Designing a small binder for an Rrf2 family regulator

A phenylalanine on one of the target's helices is the landmark of this site, with leucines and other side chains of the starting binder gathered around it. The target is an Rrf2 family transcriptional regulator from the PVC group of bacteria, possibly just one domain of it. The binder is a 92-residue miniprotein that meets it mainly through two of its three helices.

Target sequence: MPGLLNVPESMSIAIHTCLWLADTGDCPFRPSPGIAKNLGFSYNHFAKVVQRLVHAGLLETERGPKGGIRLARDPKSITLLDVYNAAGGEPLRPHRCLLDPKICAGRTCAFGRLIESENDRLHKTMKHTTLAGLARTFDRSKLETA

Starting binder: DDDDDDDDDARRRRSRALMRRLQPFIDYINFFLLLLAMAGNEDFAMRELNRLERNVLRALRANGYEHLIPEVRAVFRRRRRRLRAAAAARSN

The two are predicted to dock like this:
């Protein structure tokens, strides 16, 4: 069975990179290969995710020997939802039922209501969780895939 | 009047399809709860996990899937163990 039971790697890359940069303060550009190596990600996938985060205005880059990446905004102003959306995550709350329509009795069944309610709660949690709040207690060595 | 084998087969197919779609949904939510626990919000993460379990079990009962309850409880027991293990590693 494919690994659809896990959070996509692009989301893991986005969250860990942003938390890593938030934990190091507001200062210098960090070399991209070093970040990817320290977090254990393939550089090619990491670079794609970084480009998405730059496009969304969450990271900025600088070329040259002292360049790299850094947060483009104050960690107090960046939410987990911002990072999720920028990384290209599929909406947790599609308007369609997560179950096959031929099997599901529609959105009024108990599972339809459950899925909608839990997606709304997750969305709200991500919207109100900032990188600064997470970074104060973040221990990168304890973040492992589920 | 509707007690033939076709109804039972349809029920089994619906049960399997439900578990296939429900499991990734649970796993996805558990990722964010685990992240919060590693960031020091273990009590909140545990409360949310227990609340989710109650709601899933209620939905299973309401839709005639009581036979899936033991498997779903086992899923949540494993997630609680992982959450506690992550919190314990943090305190060391």

All structures and binding changes here come from computer prediction, not laboratory measurement. Each step makes one or two swaps in the parent, the best binder so far, and is compared with it.

Q: What does M38->L, in the binder's first helix, do?

A: It is predicted to be harmless, and the parent stays. M38 rests against the target's L143, while leucine only grazes T137 and F138. Elsewhere, binder L36 reaches target T125, and binder N55 loses its hydrogen bond to target E118. The methionine's contact appears dispensable.

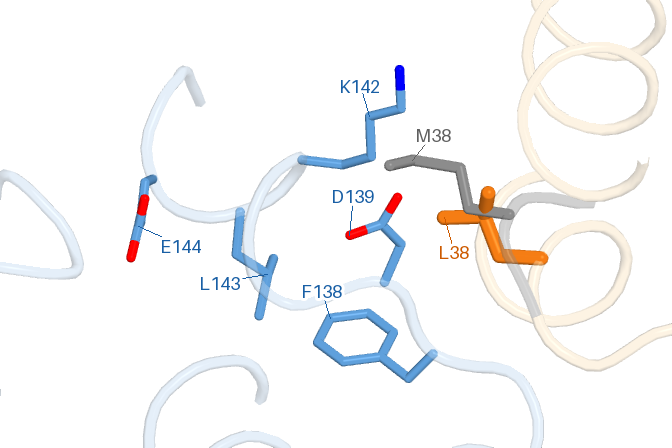
M38->L near the target's F138 and L143, with the old side chain gray, the new one orange and target residues blue. Here and below, any dashes link polar atoms that lie close in one sampled model; the discussion ignores those that don't recur across predictions.

Q: How does the binder fare with L35->M in the first helix and N63->W in the second?

A: The pair is predicted to be tolerated, with no gain, and is not kept. Position 35 trades faint contact with the target's I15, L19 and L80 for a seat against H16. N63 touches only target F111, whereas the large tryptophan also covers L99, I103 and C109. Binder Y65 loses F111, however, so gains and losses may cancel.

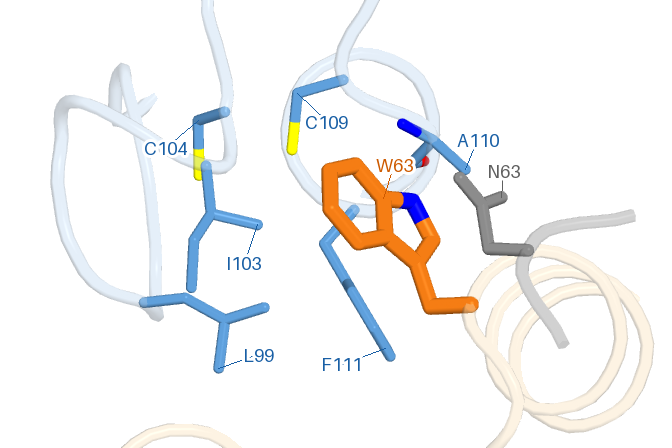
N63->W beside the target's L99, I103, C109 and F111.

Q: What follows from N55->R in the second helix?

A: This swap is predicted to be harmless but no improvement, so N55 remains. Asparagine hydrogen-bonds to the target's E118. Arginine forms a salt bridge there, hydrogen-bonds to S117 and leans on L114. Both polar side chains suit the glutamate, and the contacts do not explain why the extra ones earn nothing.

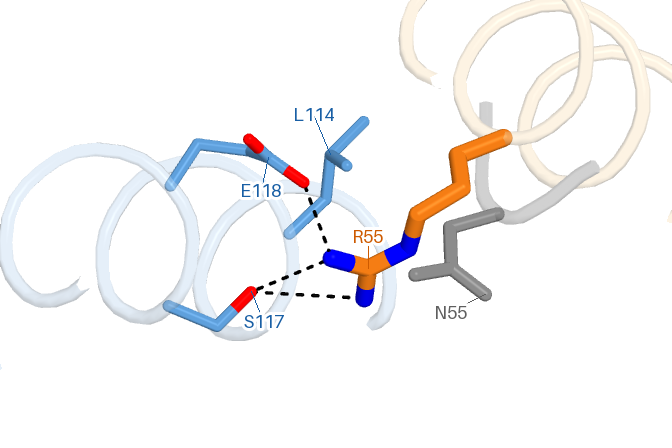
N55->R with the target's L114, S117 and E118.

Q: What about E48->Y and R51->K, one turn apart in the second helix?

A: Together they are predicted to be severely damaging and are dropped. In the parent, E48 forms a salt bridge with the target's R121, and R51 forms one with target E118 while lying against the like-charged R121. The variant cannot be placed reliably on the target. Lysine retains a positive charge but tyrosine removes a negative one, making position 48 the likelier suspect.

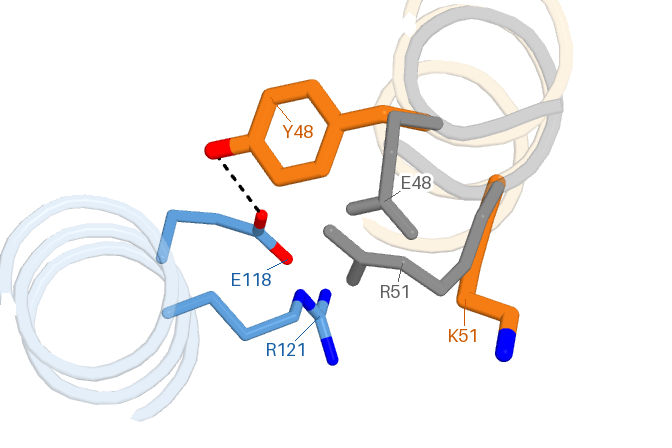
E48->Y and R51->K near the target's E118 and R121.

Q: What happens with E48->H alone?

A: The swap is predicted to be very harmful, and the parent stands. Histidine cannot supply the negative charge that pairs with the target's R121, and the modelled arrangement becomes uncertain. With nothing else changed, the result suggests that this salt bridge helps anchor the binder.

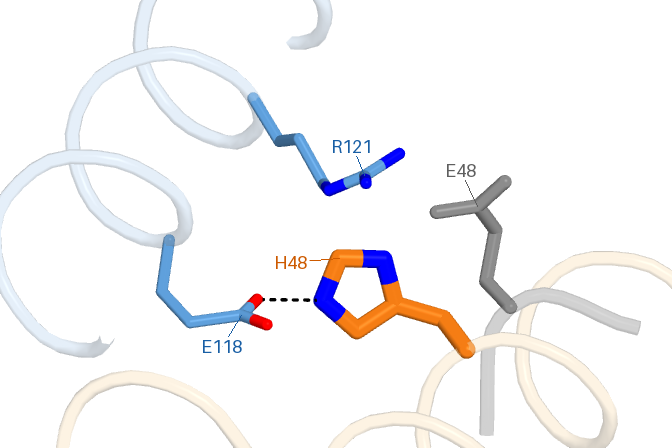
E48->H near the target's E118 and R121.

Q: How do E48->K and the third-helix swap R82->K turn out?

A: This combination is predicted to be highly damaging and is discarded. Again no dependable binding position emerges. R82 has no lasting contact with the target, and lysine preserves its charge. The probable cause is at position 48, where a positive side chain replaces the negative partner of the target's R121.

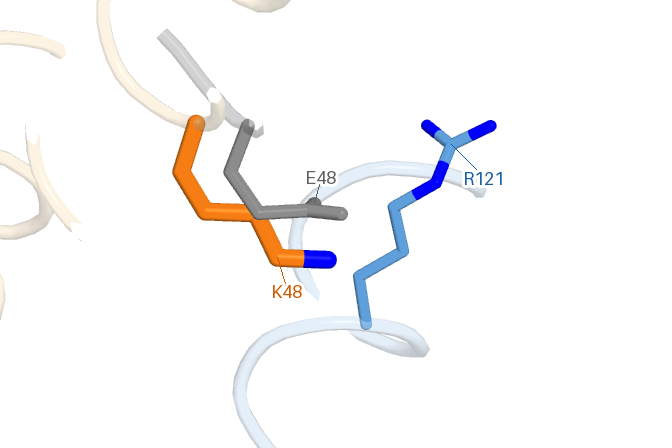
E48->K and the target's R121.

Q: What is the effect of R14->Y with F25->L, both in the first helix?

A: The two are predicted to be harmful, so neither is kept. R14 makes no consistent contact in the parent, while the F25 ring lies against the target's L98, I115 and E118. Leucine may fill that space less well, but the variant's placement is too uncertain to tell, and this step cannot separate the swaps.

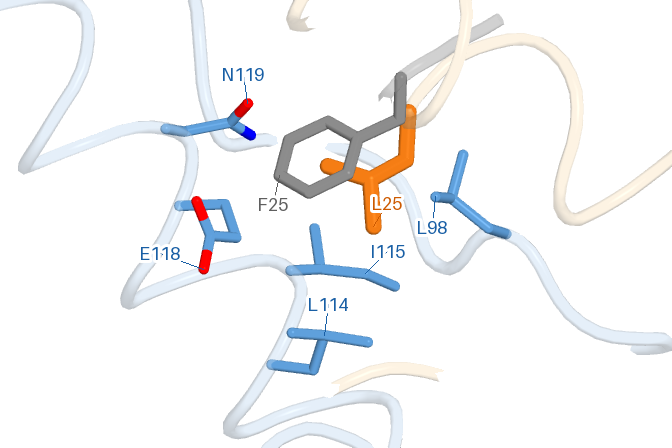
F25->L among the target's L98, L114, I115 and E118.

Q: What does L36->F, late in the first helix, do?

A: It is predicted to be helpful, and this design becomes the parent. Leucine only brushes the target's L134. Phenylalanine settles against L134, T125 and T129, and binder F31 picks up target S12. The larger ring probably fills space that leucine leaves open, burying the leucine and threonine surfaces opposite it.

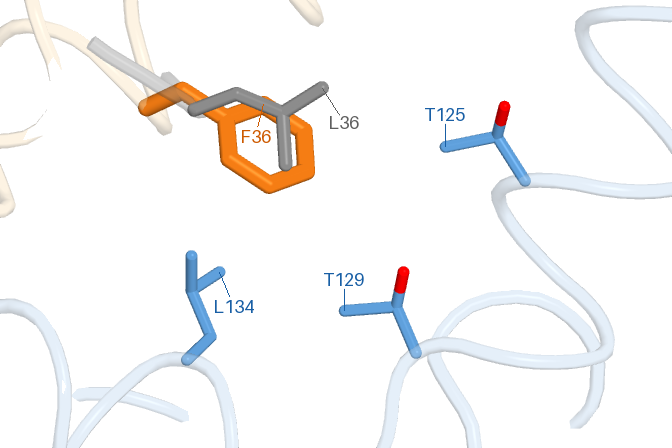
L36->F with the target's T125, T129 and L134.

Q: How does the new parent respond to F25->N with N63->Q?

A: The pair is predicted to be damaging and is set aside. Asparagine at 25 keeps the target's I115 but loses E118, while glutamine at 63 adds target A110 to F111. The binder moves, and its F36 and A39 leave target L134, though some contacts form elsewhere. A small polar group plausibly makes a poor substitute for the ring, but neither swap is isolated.

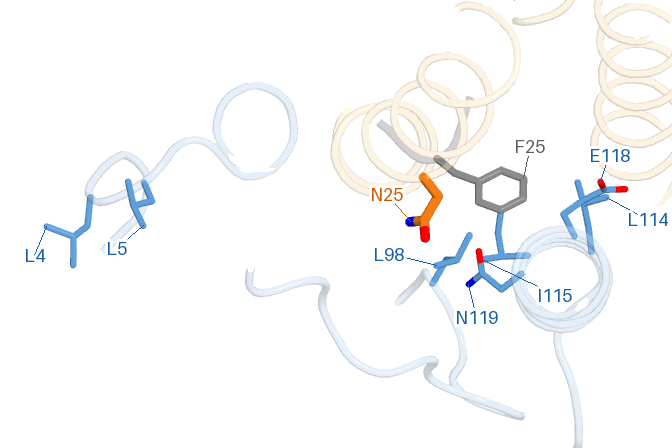
F25->N near the target's L98, I115 and E118.

Q: What comes of R13->L, early in the first helix?

A: The change is predicted to be tolerated, and the parent is retained. Arginine just skims the target's I103, and leucine finds no regular partner. Binder A39 gains a backbone hydrogen bond to target T137, without evident benefit. Position 13 seems too peripheral to matter much.

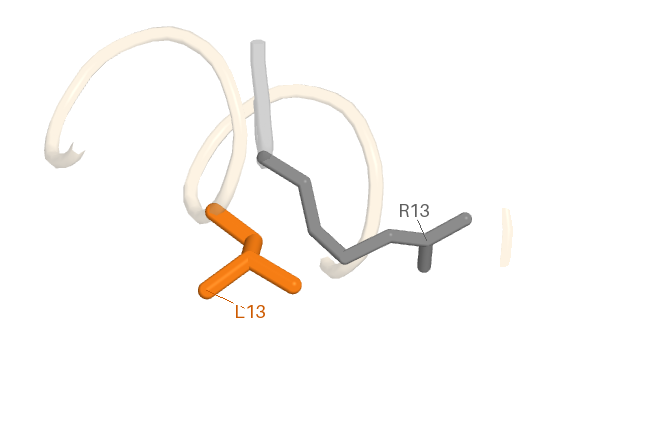
R13->L, with no target residue close enough to be drawn.

Q: What if L35->E and R51->D add an acid to each of the first two helices?

A: That is predicted to be harmful, and both are dropped. L35 sits against the target's I15 and H16, whereas glutamate keeps only a hydrogen bond to H16. Aspartate at 51 gives up the salt bridge with target E118 and scarcely reaches R121. Binder F31 also loses target V7. Lost hydrophobic contact, lost charge pairing or both could be responsible.

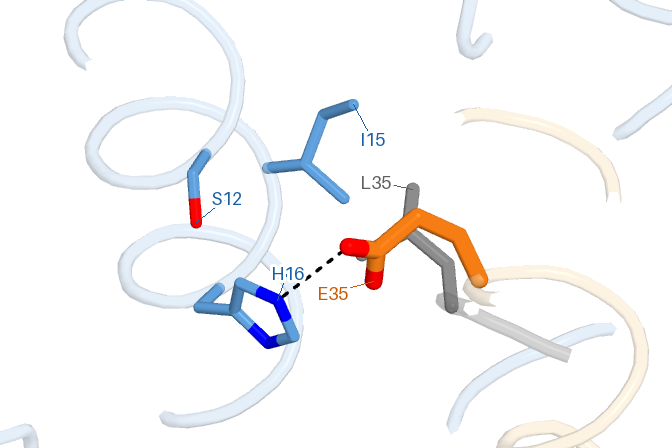
L35->E beside the target's S12, I15 and H16.

Q: How does L18->M in the first helix fare alongside E48->S?

A: The combination is predicted to be strongly damaging and goes no further. Methionine holds the target's L99 and F111, as leucine does, but lets go of L98. Serine, short and uncharged, loses the salt bridge to target R121, and binder F36 slips off target T129. The earlier swaps at 48 point to serine as the main cause.

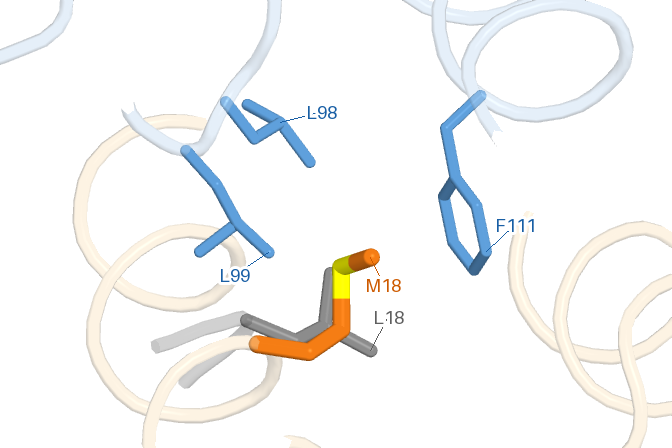
L18->M with the target's L98, L99 and F111.

Q: What do Y28->E in the first helix and R51->W in the second do?

A: They are predicted to be harmful together, leaving the parent in place. Y28 nestles among the target's L4, V7, L92 and L122 and hydrogen-bonds to Y84. Glutamate, ill suited to such nonpolar company, keeps none of this. Tryptophan at 51 lies against target E118 and R121 but cannot form a salt bridge. Each swap removes something, so the blame cannot be divided.

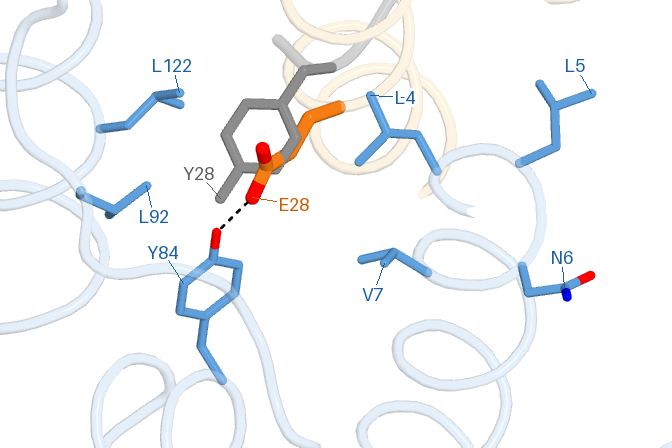
Y28->E among the target's L4, V7, Y84, L92 and L122.

Q: What results from F31->I with F36->L, both in the first helix?

A: This pair is predicted to be very damaging and is not adopted. F31 covers the target's V7, S12 and I15, while isoleucine only grazes N6 and V7. Leucine at 36 undoes the earlier swap and meets target L80 instead of T125, T129 and L134. The binder repositions, and its Y28 loses the hydrogen bond to target Y84. Both smaller side chains may leave gaps, though F31->I is never tested alone.

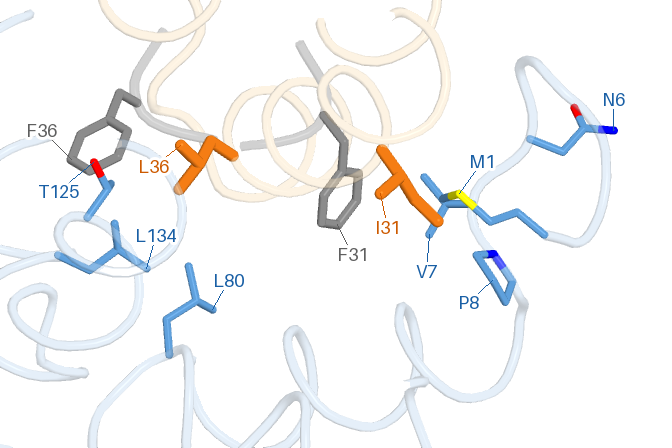
F31->I and F36->L near the target's V7, L80, T125 and L134.

Q: What happens when L52->A shortens a side chain in the second helix?

A: The swap is predicted to be harmless, and the parent is unchanged. Leucine rests on the target's E118, which alanine hardly reaches. Binder I29 moves against E118, perhaps compensating. Binder F31 exchanges target S12 and I15 for P8, and binder Y28 loses its hydrogen bond to target Y84, so that bond may not be essential.

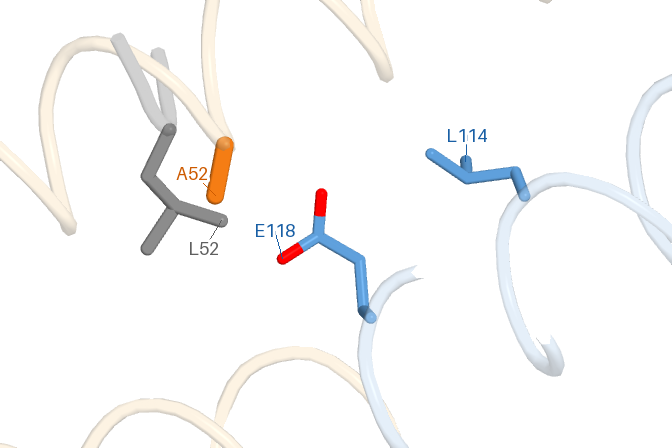
L52->A beside the target's L114 and E118.

Q: What about E48->D with R51->I?

A: These swaps are predicted to be severely harmful and are discarded. The model finds no trustworthy placement. Aspartate keeps the negative charge but may be too short for the target's R121, and isoleucine cannot pair with target E118. Both salt bridges are at risk, so this does not show whether aspartate alone would serve.

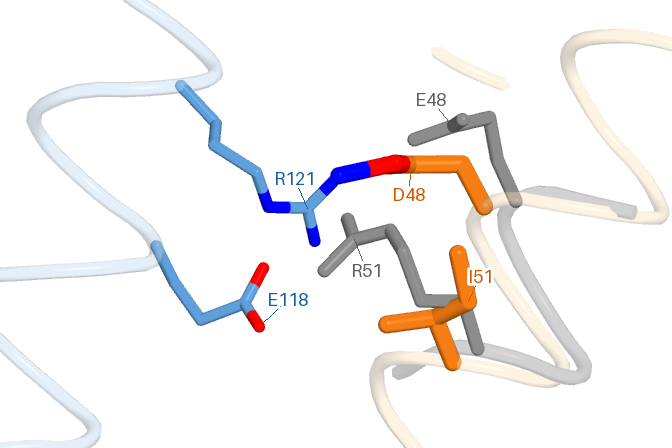
E48->D and R51->I near the target's E118 and R121.

Q: What does F25->L do by itself?

A: It is predicted to be damaging, so F25 stays. Like asparagine earlier, leucine holds the target's I115 but loses E118. The binder again changes position, with its I29 meeting E118 instead. Since leucine is also hydrophobic, the size or flat shape of the ring appears to matter.

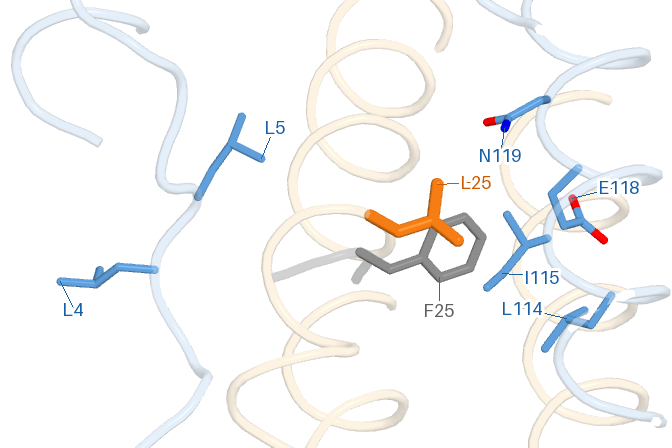
F25->L near the target's I115 and E118.

Q: How does R21->F in the first helix fare with N63->Q?

A: The pair is predicted to be advantageous, and both swaps enter the parent. R21 touches the target's M1 and L98 and hydrogen-bonds to the L98 backbone. Phenylalanine gives up that bond but fits among target L92, R93, P94, L98 and I115, a largely nonpolar patch. Glutamine at 63 extends from target F111 to L99 and A110, and binder F25 gains target L92. The ring is an appealing explanation, but neither swap is tested alone.

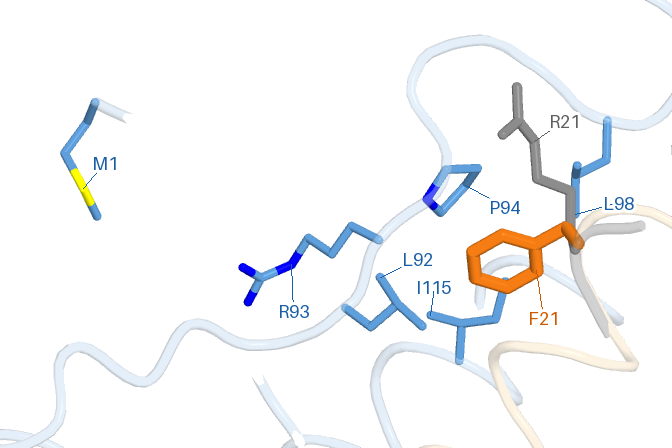
R21->F among the target's L92, R93, P94, L98 and I115.

Q: What is the effect of M38->N in the first helix?

A: This swap is predicted to be helpful and is carried forward. In this parent M38 lies against the target's H16. Asparagine has no persistent partner, and binder F31 loses target M11, so the contacts do not explain the gain. Along with the neutral M38->L, it suggests that position 38 need not grip the target.

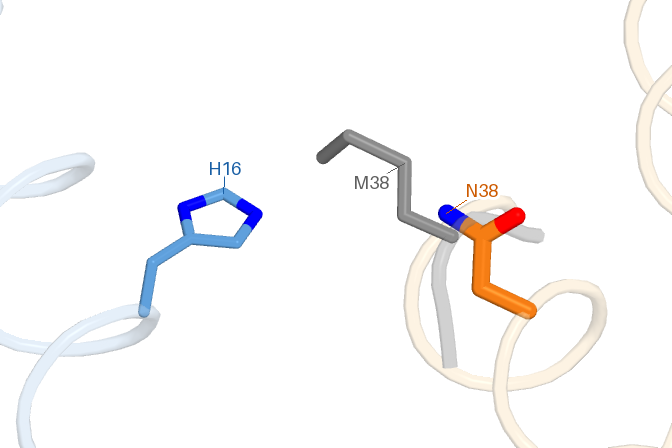
M38->N near the target's H16.

This last design is the best overall, carrying R21->F, L36->F, M38->N and N63->Q. It is predicted to bind far better than the starting binder, and its interface is modelled with confidence.

Final binder: DDDDDDDDDARRRRSRALMRFLQPFIDYINFFLLLFANAGNEDFAMRELNRLERNVLRALRAQGYEHLIPEVRAVFRRRRRRLRAAAAARSN

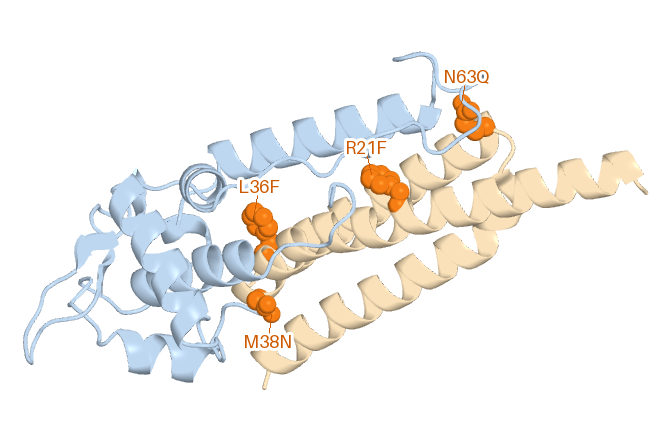
The whole final complex, with the target pale blue, the binder pale orange and side chains that differ from the start as orange spheres.

For this target, the predictions favor a first helix lined with large aromatic side chains. Single swaps support phenylalanine at 25, against the target's I115 and E118, and at 36, against target T125, T129 and L134. Binder F21, Y28 and F31 fit the pattern, although their evidence comes from paired swaps. Binder F32, never varied, sits against target Y84, L122 and M126, while binder L18, L22 and L60 surround the target's F111.

On the second helix, the predictions favor glutamate at 48 opposite the target's R121, since every design that replaces it fares far worse. Arginine at 51, paired with target E118, is worth retaining, though it is never changed alone. Asparagine at 38 is favored for unclear reasons, glutamine at 63 belongs to the best design, and positions 13, 52 and 55 accept the substitutes tried. The changes to avoid are removing the charge at 48, shrinking the aromatic rings and, more tentatively, putting acids at the hydrophobic positions 28 and 35.